Student: The target is the stress-response A/B barrel domain-containing protein from an Acidobacteriota bacterium.

Target sequence: MGGGERLLAVRVSALGVDRGRIDVAADARSEDLPRLVPHRHPQHRRRHGRGRDQRRRTVILHLVSFKYKKDTGVSARDDHRARLRALKDLDGVIDLKVGEDIVRSARSYDTGLMIVFRDRAALDAYQKNDRHVPIAQLGVAVSEHIVAVDFET

Starting minibinder: QPSMYILIVEISDEDGNIVESSVLVFEGNKITVTFSDGTVKEYINKKGDMTYESSLEAFKKIYKNEKPKVLKKILEQFKYIYKKLILGQ

Co-folded model of the target and the binder:
């Protein structure tokens, strides 16, 4: 008899509609998903023989500034910031702040993002993370400019 | 009708992990789609601004490789969004 059929959940969200109102159109909730049997868990505990660094813990500071397109409405900007804030619980994220610019000068951007990562591996994983990628795509879609800097501190 | 709006489509597995995502920018007669693998495609309505009907046709092309159940869910949620947000009902 036929093979198993995977259950896939679909969520479609809308942003940028005028009037500043966002209708959250997702009709499925994740807690309603059936209990899953992992078919493959490639987690291998690596032993690492790296040399010791006298300095204690260094962290990675990830700073991003977004300049939105003129026609990116208030509701889309609010939603973008909310989606960025939801990333705070990702593995390897020590702290995460998102804020709207308060100076509004000619050189100002509109939204600032600050993430403190535990280490470089956490930053690298974040770049590929399935929860982050669509939010990064959204950022590109709604912004005319995005700038970033990453540094140890 | 807004001059631009954006849809985010997220497809998740049974563990809640997002396995595919796409961001669709609706602007005038065009939809620009960015897929989670970085691929970017455009869909043009040659007759004018995107309508509900032309958007449905675009979605069938955009998600042609998805299972029918997934496409159906995308179209159902789009219909709700279009009615509520675009038409203001």
């Amino acid at each position: 008899m036929g093979g198993g059929e995977r259950l896939l959940a679909v969520r479609v969200s809308a942003l940028g509609v005028d009037r500043g109102r966002i209708d959250v159109a997702a009709d499925a909730r994740s807690e309603d998903l059936p209990r899953l049997v992992p078919h493959r868990h490639p987690q291998h505990r690596r032993r690492h023989g790296r040399g010791r660094d006298q300095r204690r813990r260094t962290v990675i500071l990830h700073l991003v500034s977004f300049k939105y397109k003129k026609d990116t409405g208030v509701s889309a900007r609010d939603d973008h910031r909310a989606r960025l804030r939801a990333l705070k619980d990702l593995d390897g994220v020590i702290d995460l702040k998102v804020g709207e610019d308060i100076v509004r000068s000619a050189r100002s951007y509109d939204t600032g993002l600050m993430i403190v990562f535990r280490d470089r591996a956490a930053l690298d994983a974040y770049q590929k993370n399935d929860r982050h990628v669509p939010i990064a795509q959204l950022g590109v879609a709604v912004s005319e400019h995005i700038v970033a800097v990453d540094f140890e501190t | 009708q807004p001059s631009m709006y954006i849809l985010i489509v997220e497809i998740s597995d049974e563990d809640g992990n997002i396995v595919e995502s796409s961001v669709l920018v609706f602007e005038g007669n065009k939809i620009t789609v960015t897929f989670s693998d970085g691929t970017v495609k455009e869909y043009i309505n040659k007759k004018g601004d995107m309508t509900y009907e032309s958007s449905l046709e675009a979605f069938k092309k955009i998600y042609k490789n998805e299972k029918p159940k997934v496409l159906k869910k995308i179209l159902e949620q789009f219909k709700y969004i279009y009615k509520k947000l675009i038409l203001g009902q």

Tutor: Every structure and outcome here is predicted, with no binding measurements involved.

Student: Do the binder mutations I8→M and E14→F undermine what the starting design does well?

Tutor: No, they are predicted to build on it, and this variant becomes the reference. In the binder's first strand, M8 keeps the backbone hydrogen bond to target S13 and the contacts with R83 and L138, trading L15 for P134. Loop residue F14 still rests against target L7 but cannot hydrogen-bond to its backbone as glutamate does. Neither mutation can be credited alone.

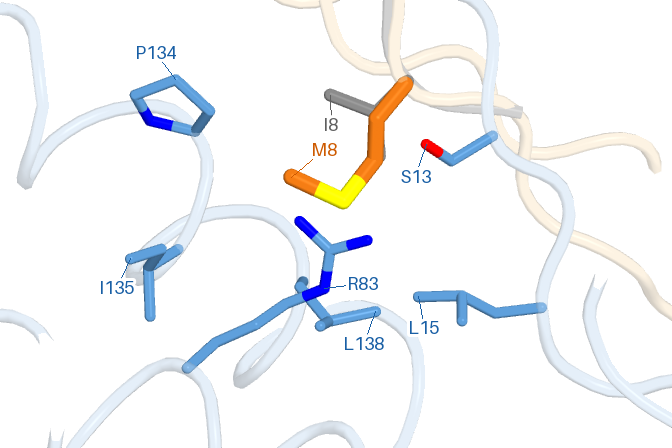
I8→M near target S13, L15, R83, P134 and L138, with the old side chain gray, the new one orange and target residues blue. In every panel, a dashed line is a polar contact in that particular model; the text counts only contacts that most of the models share.

Student: Is binding lower or higher after I6→W and L7→Q?

Tutor: Far lower in the prediction, with no reliable docking. In the reference, these first-strand residues make nonpolar contacts: binder I6 with target L15, and binder L7 with target V12 and A14. Tryptophan may be too bulky, glutamine too polar, or both.

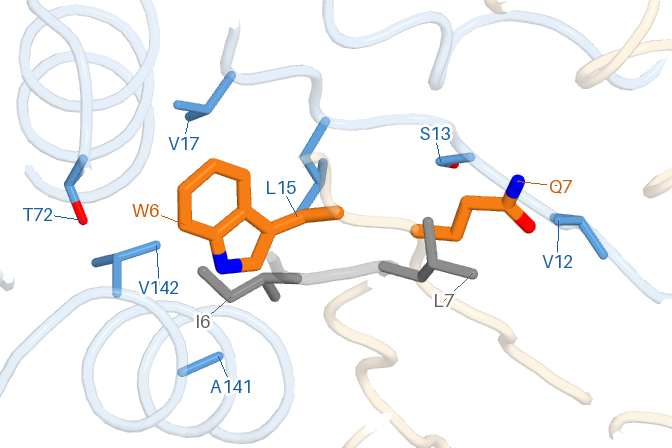
I6→W and L7→Q, with target V12, S13, L15 and V17.

Student: Would the S12→D variant bind less well than the reference?

Tutor: Yes, it is expected to bind far less well, and its placement is uncertain. Binder S12 pairs its backbone with target A9. Aspartate is charged and a poor strand former, so it may disrupt that pairing.

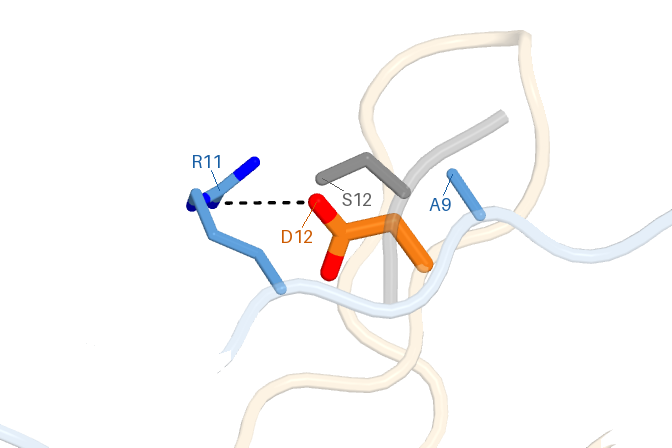
S12→D beside target A9 and R11.

Student: Does I74→Y undermine the reference?

Tutor: Yes, severely, according to the prediction. Binder I74, in the second helix, only grazes target V10. With tyrosine no dependable complex emerges, perhaps because the ring lacks room.

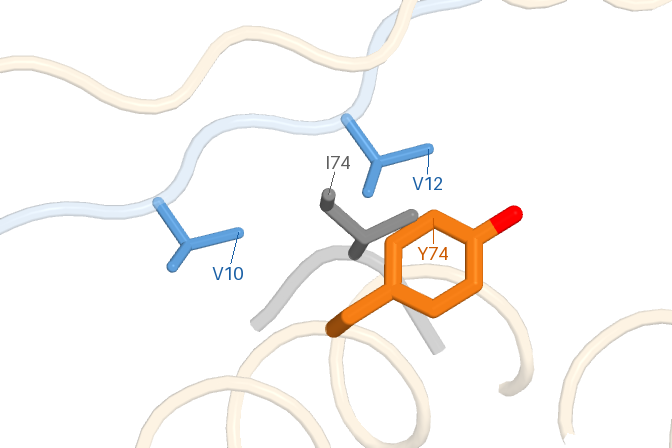
I74→Y with target V10 and V12.

Student: Is binding lower or higher after I6→Q?

Tutor: Predicted binding is far lower, and the binder finds no convincing position. A long polar side chain may be a poor substitute for isoleucine against target L15, where the backbones also pair.

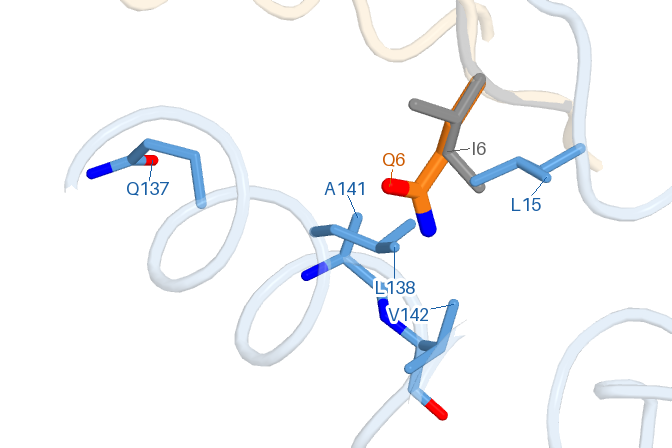
I6→Q laid onto the earlier design's pose, near target L15, Q137 and L138.

Student: Would a variant with M4→W and G88→E bind less well?

Tutor: Yes, less well, as modelled. Both are binder loop positions. W4 turns glancing contacts into packing against target G16, V17 and D18, plus hydrogen bonds, while E88 has no lasting partner. But the binder shifts, parting its M8 from target R83 and its F14 from target L7. Those losses may outweigh the local gain.

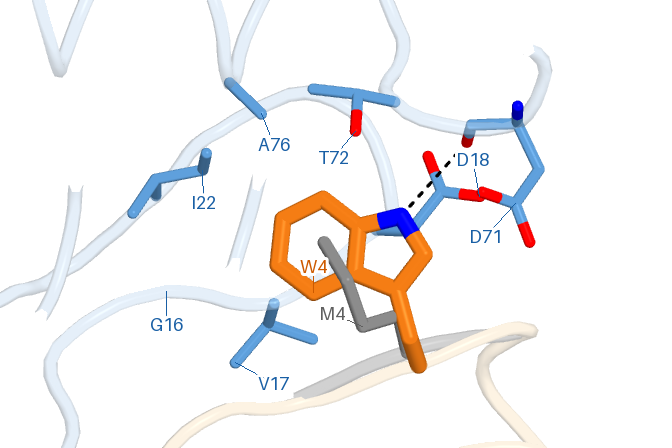
M4→W with the old binder laid onto the new pose, near target G16, V17, D18 and D71.

Student: Does I6→T undermine what the reference does well?

Tutor: No, it improves predicted binding and is carried forward. T6 keeps the backbone bond and packing with target L15, adds a backbone bond to G16, touches P134 and hydrogen-bonds to Q137. The binder shifts, and its S3 and M4 engage target D18. Threonine is polar like glutamine, but compact and branched like isoleucine, which may preserve the strand while supplying a hydroxyl.

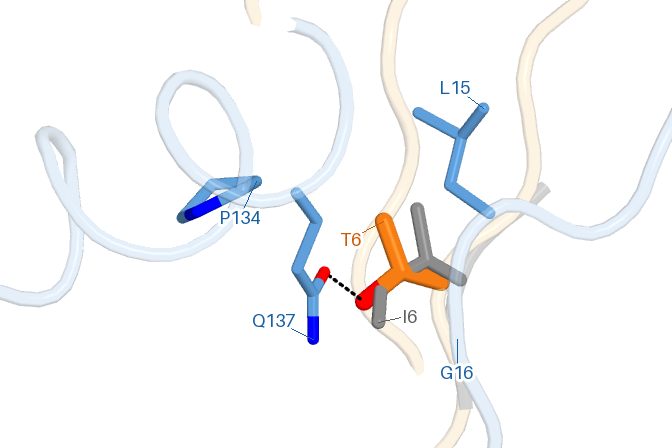
I6→T with the old binder laid onto the new pose, near target L15, G16, P134 and Q137.

Student: Is binding lower or higher after E10→Q and F14→E?

Tutor: Higher, as computed, so both enter the reference. In the first strand, Q10 keeps the backbone pairing with target R11 but gives up the salt bridge. The restored E14 only brushes target E5 and L7, while binder S3 rearranges its hydrogen bonds to target D18. These contacts do not readily explain the gain.

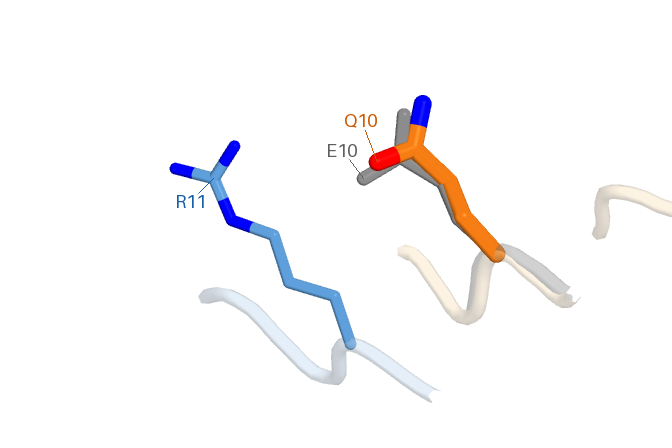
E10→Q beside target R11.

Student: Would P2→V with I18→L bind less well?

Tutor: Yes, that is the prediction. In the binder's loops, V2 keeps target V17 and adds R19, while L18 keeps target S75 and exchanges A76 for D79. Nonpolar side chains meeting charged ones may be unhelpful, but the two effects cannot be separated.

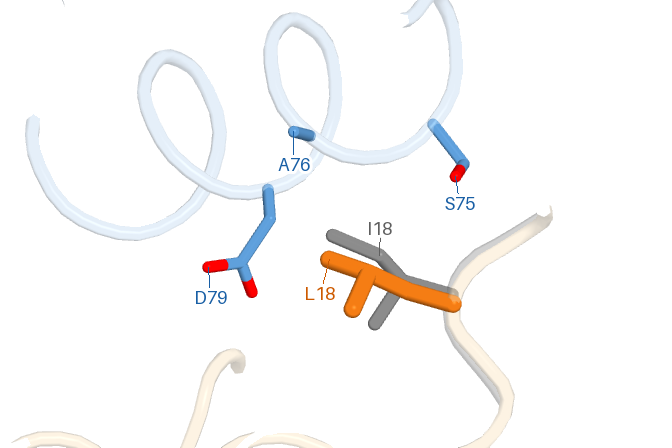
I18→L with target S75, A76 and D79.

Student: Do E14→K and I74→R undermine the reference?

Tutor: Yes, predicted binding falls sharply. K14 just skims target L7, and R74 still lies against target V10. However, binder V70 and K73 both lose their hold on target L8. As with tyrosine, a larger residue at 74 may disturb the helix's fit, though K14 could contribute.

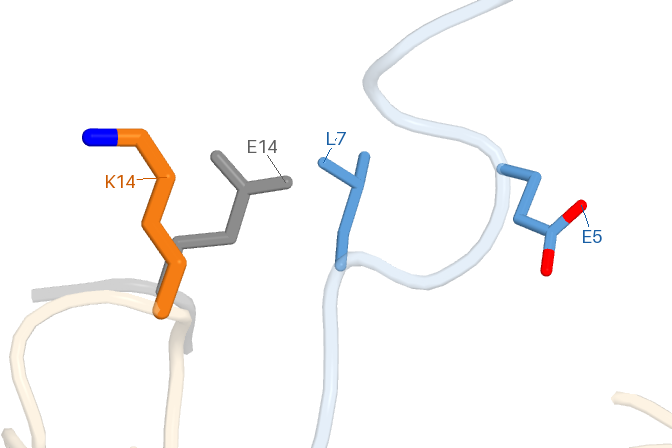
E14→K near target E5 and L7.

Student: Is binding lower or higher after S3→H and I18→M?

Tutor: Lower, in the model. Binder H3 bonds to target D18 backbone to backbone, losing serine's side-chain hydrogen bond. Binder M18 retains target S75 and A76 and, like leucine, reaches D79. Either the lost hydroxyl or the lost isoleucine shape could matter.

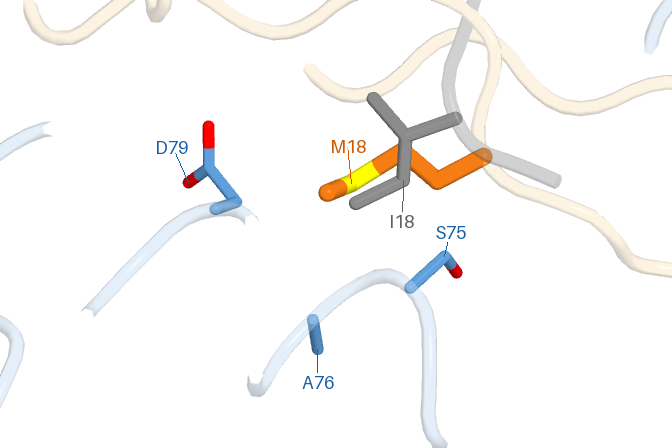
I18→M with target S75, A76 and D79.

Student: Would the K67→D variant bind less well?

Tutor: No, it is predicted to bind about as well, and the reference stays unchanged. This binder loop lysine hardly meets target E5. Aspartate puts a like charge near that glutamate, apparently at little net cost, while binder V70 gains contact with target V10.

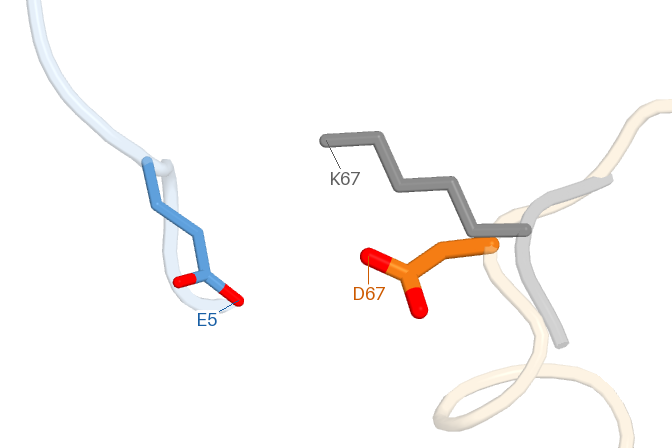
K67→D near target E5.

Student: Does S36→D undermine the reference?

Tutor: Yes, it weakens computed binding. The binder's loop serine hydrogen-bonds to target D79. Aspartate loses that bond and makes only faint contact with target D79 and R83, probably because it cannot donate as the hydroxyl does and the two acids repel.

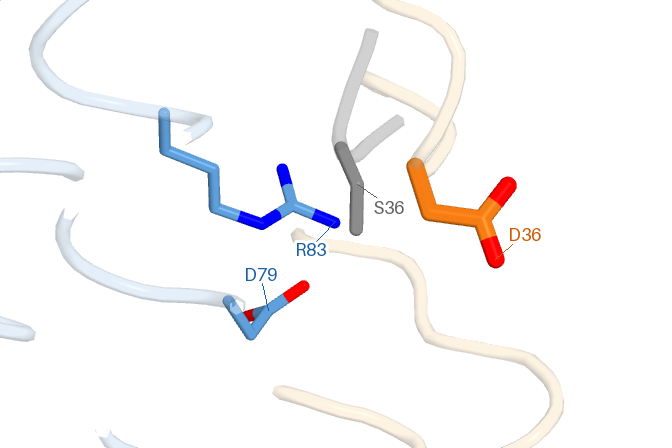
S36→D with target D79 and R83.

Student: Is binding lower or higher after M8→L and Q10→E?

Tutor: It is predicted to be lower. Both keep their backbone pairing, but binder L8 no longer reaches target L138, and E10 does not recover its salt bridge to target R11. Binder V23 also loses target L15, so thinner nonpolar packing may be partly responsible.

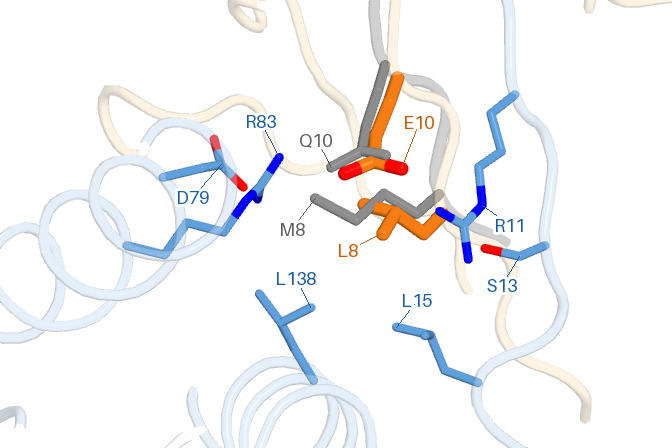
M8→L and Q10→E with target R11, S13, L15 and L138.

Student: Would M8→L with V23→I bind less well than the reference?

Tutor: No, it is expected to bind better, and both mutations are kept. Binder L8 again touches target L15 without reaching L138. In the second strand, I23 retains valine's contacts with target L15 and R83 and adds P134 and L138. Its extra carbon plausibly covers what leucine leaves open, though this variant also differs from the previous one in keeping Q10.

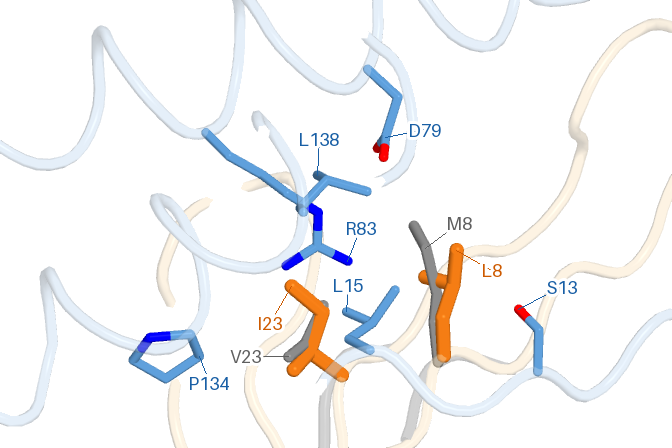
M8→L and V23→I with target L15, R83, P134 and L138.

Student: Do P2→H and I23→Q undermine what the reference does well?

Tutor: Yes, the predicted loss is large, with no trustworthy bound arrangement. In the reference, binder P2 rests on target V17, and binder I23 sits among target L15, R83, P134 and L138. A polar amide probably suits that largely greasy patch poorly, but histidine may share the blame.

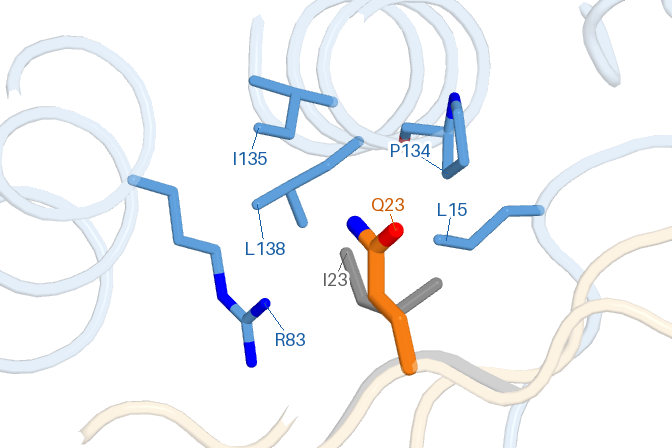
I23→Q laid onto the earlier design's pose, near target L15, R83, P134 and L138.

Student: Which design comes out best overall?

Tutor: The one carrying I6→T, I8→L, E10→Q and V23→I, which is predicted to bind far better than the start, with a confidently modelled interface.

Final sequence: QPSMYTLLVQISDEDGNIVESSILVFEGNKITVTFSDGTVKEYINKKGDMTYESSLEAFKKIYKNEKPKVLKKILEQFKYIYKKLILGQ

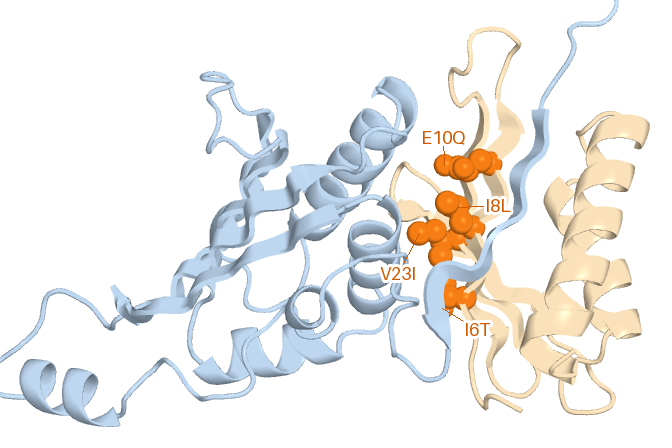
The final complex, with the target pale blue, the binder pale orange and side chains that differ from the start as orange spheres.

Student: What does this target want from a binder?

Tutor: The predictions favor a strand whose positions 6, 8, 10 and 12 pair with the backbones of target L15, S13, R11 and A9. They prefer threonine at 6, within reach of target Q137, and serine over aspartate at 12. Glutamine appears to suit 10, though it is never changed alone.

Around that strand, they favor aliphatic side chains: binder L8 and I23 on the patch around target L15, binder I74 against target V10, and binder I18 beside target S75 and A76. Serines at binder positions 3 and 36 supply hydrogen bonds to target D18 and D79.

They argue against glutamine at binder position 6, aspartate at 12 or 36, and tyrosine at 74. Paired mutations also cast doubt on tryptophan at 6, glutamine at 7 or 23, and arginine at 74.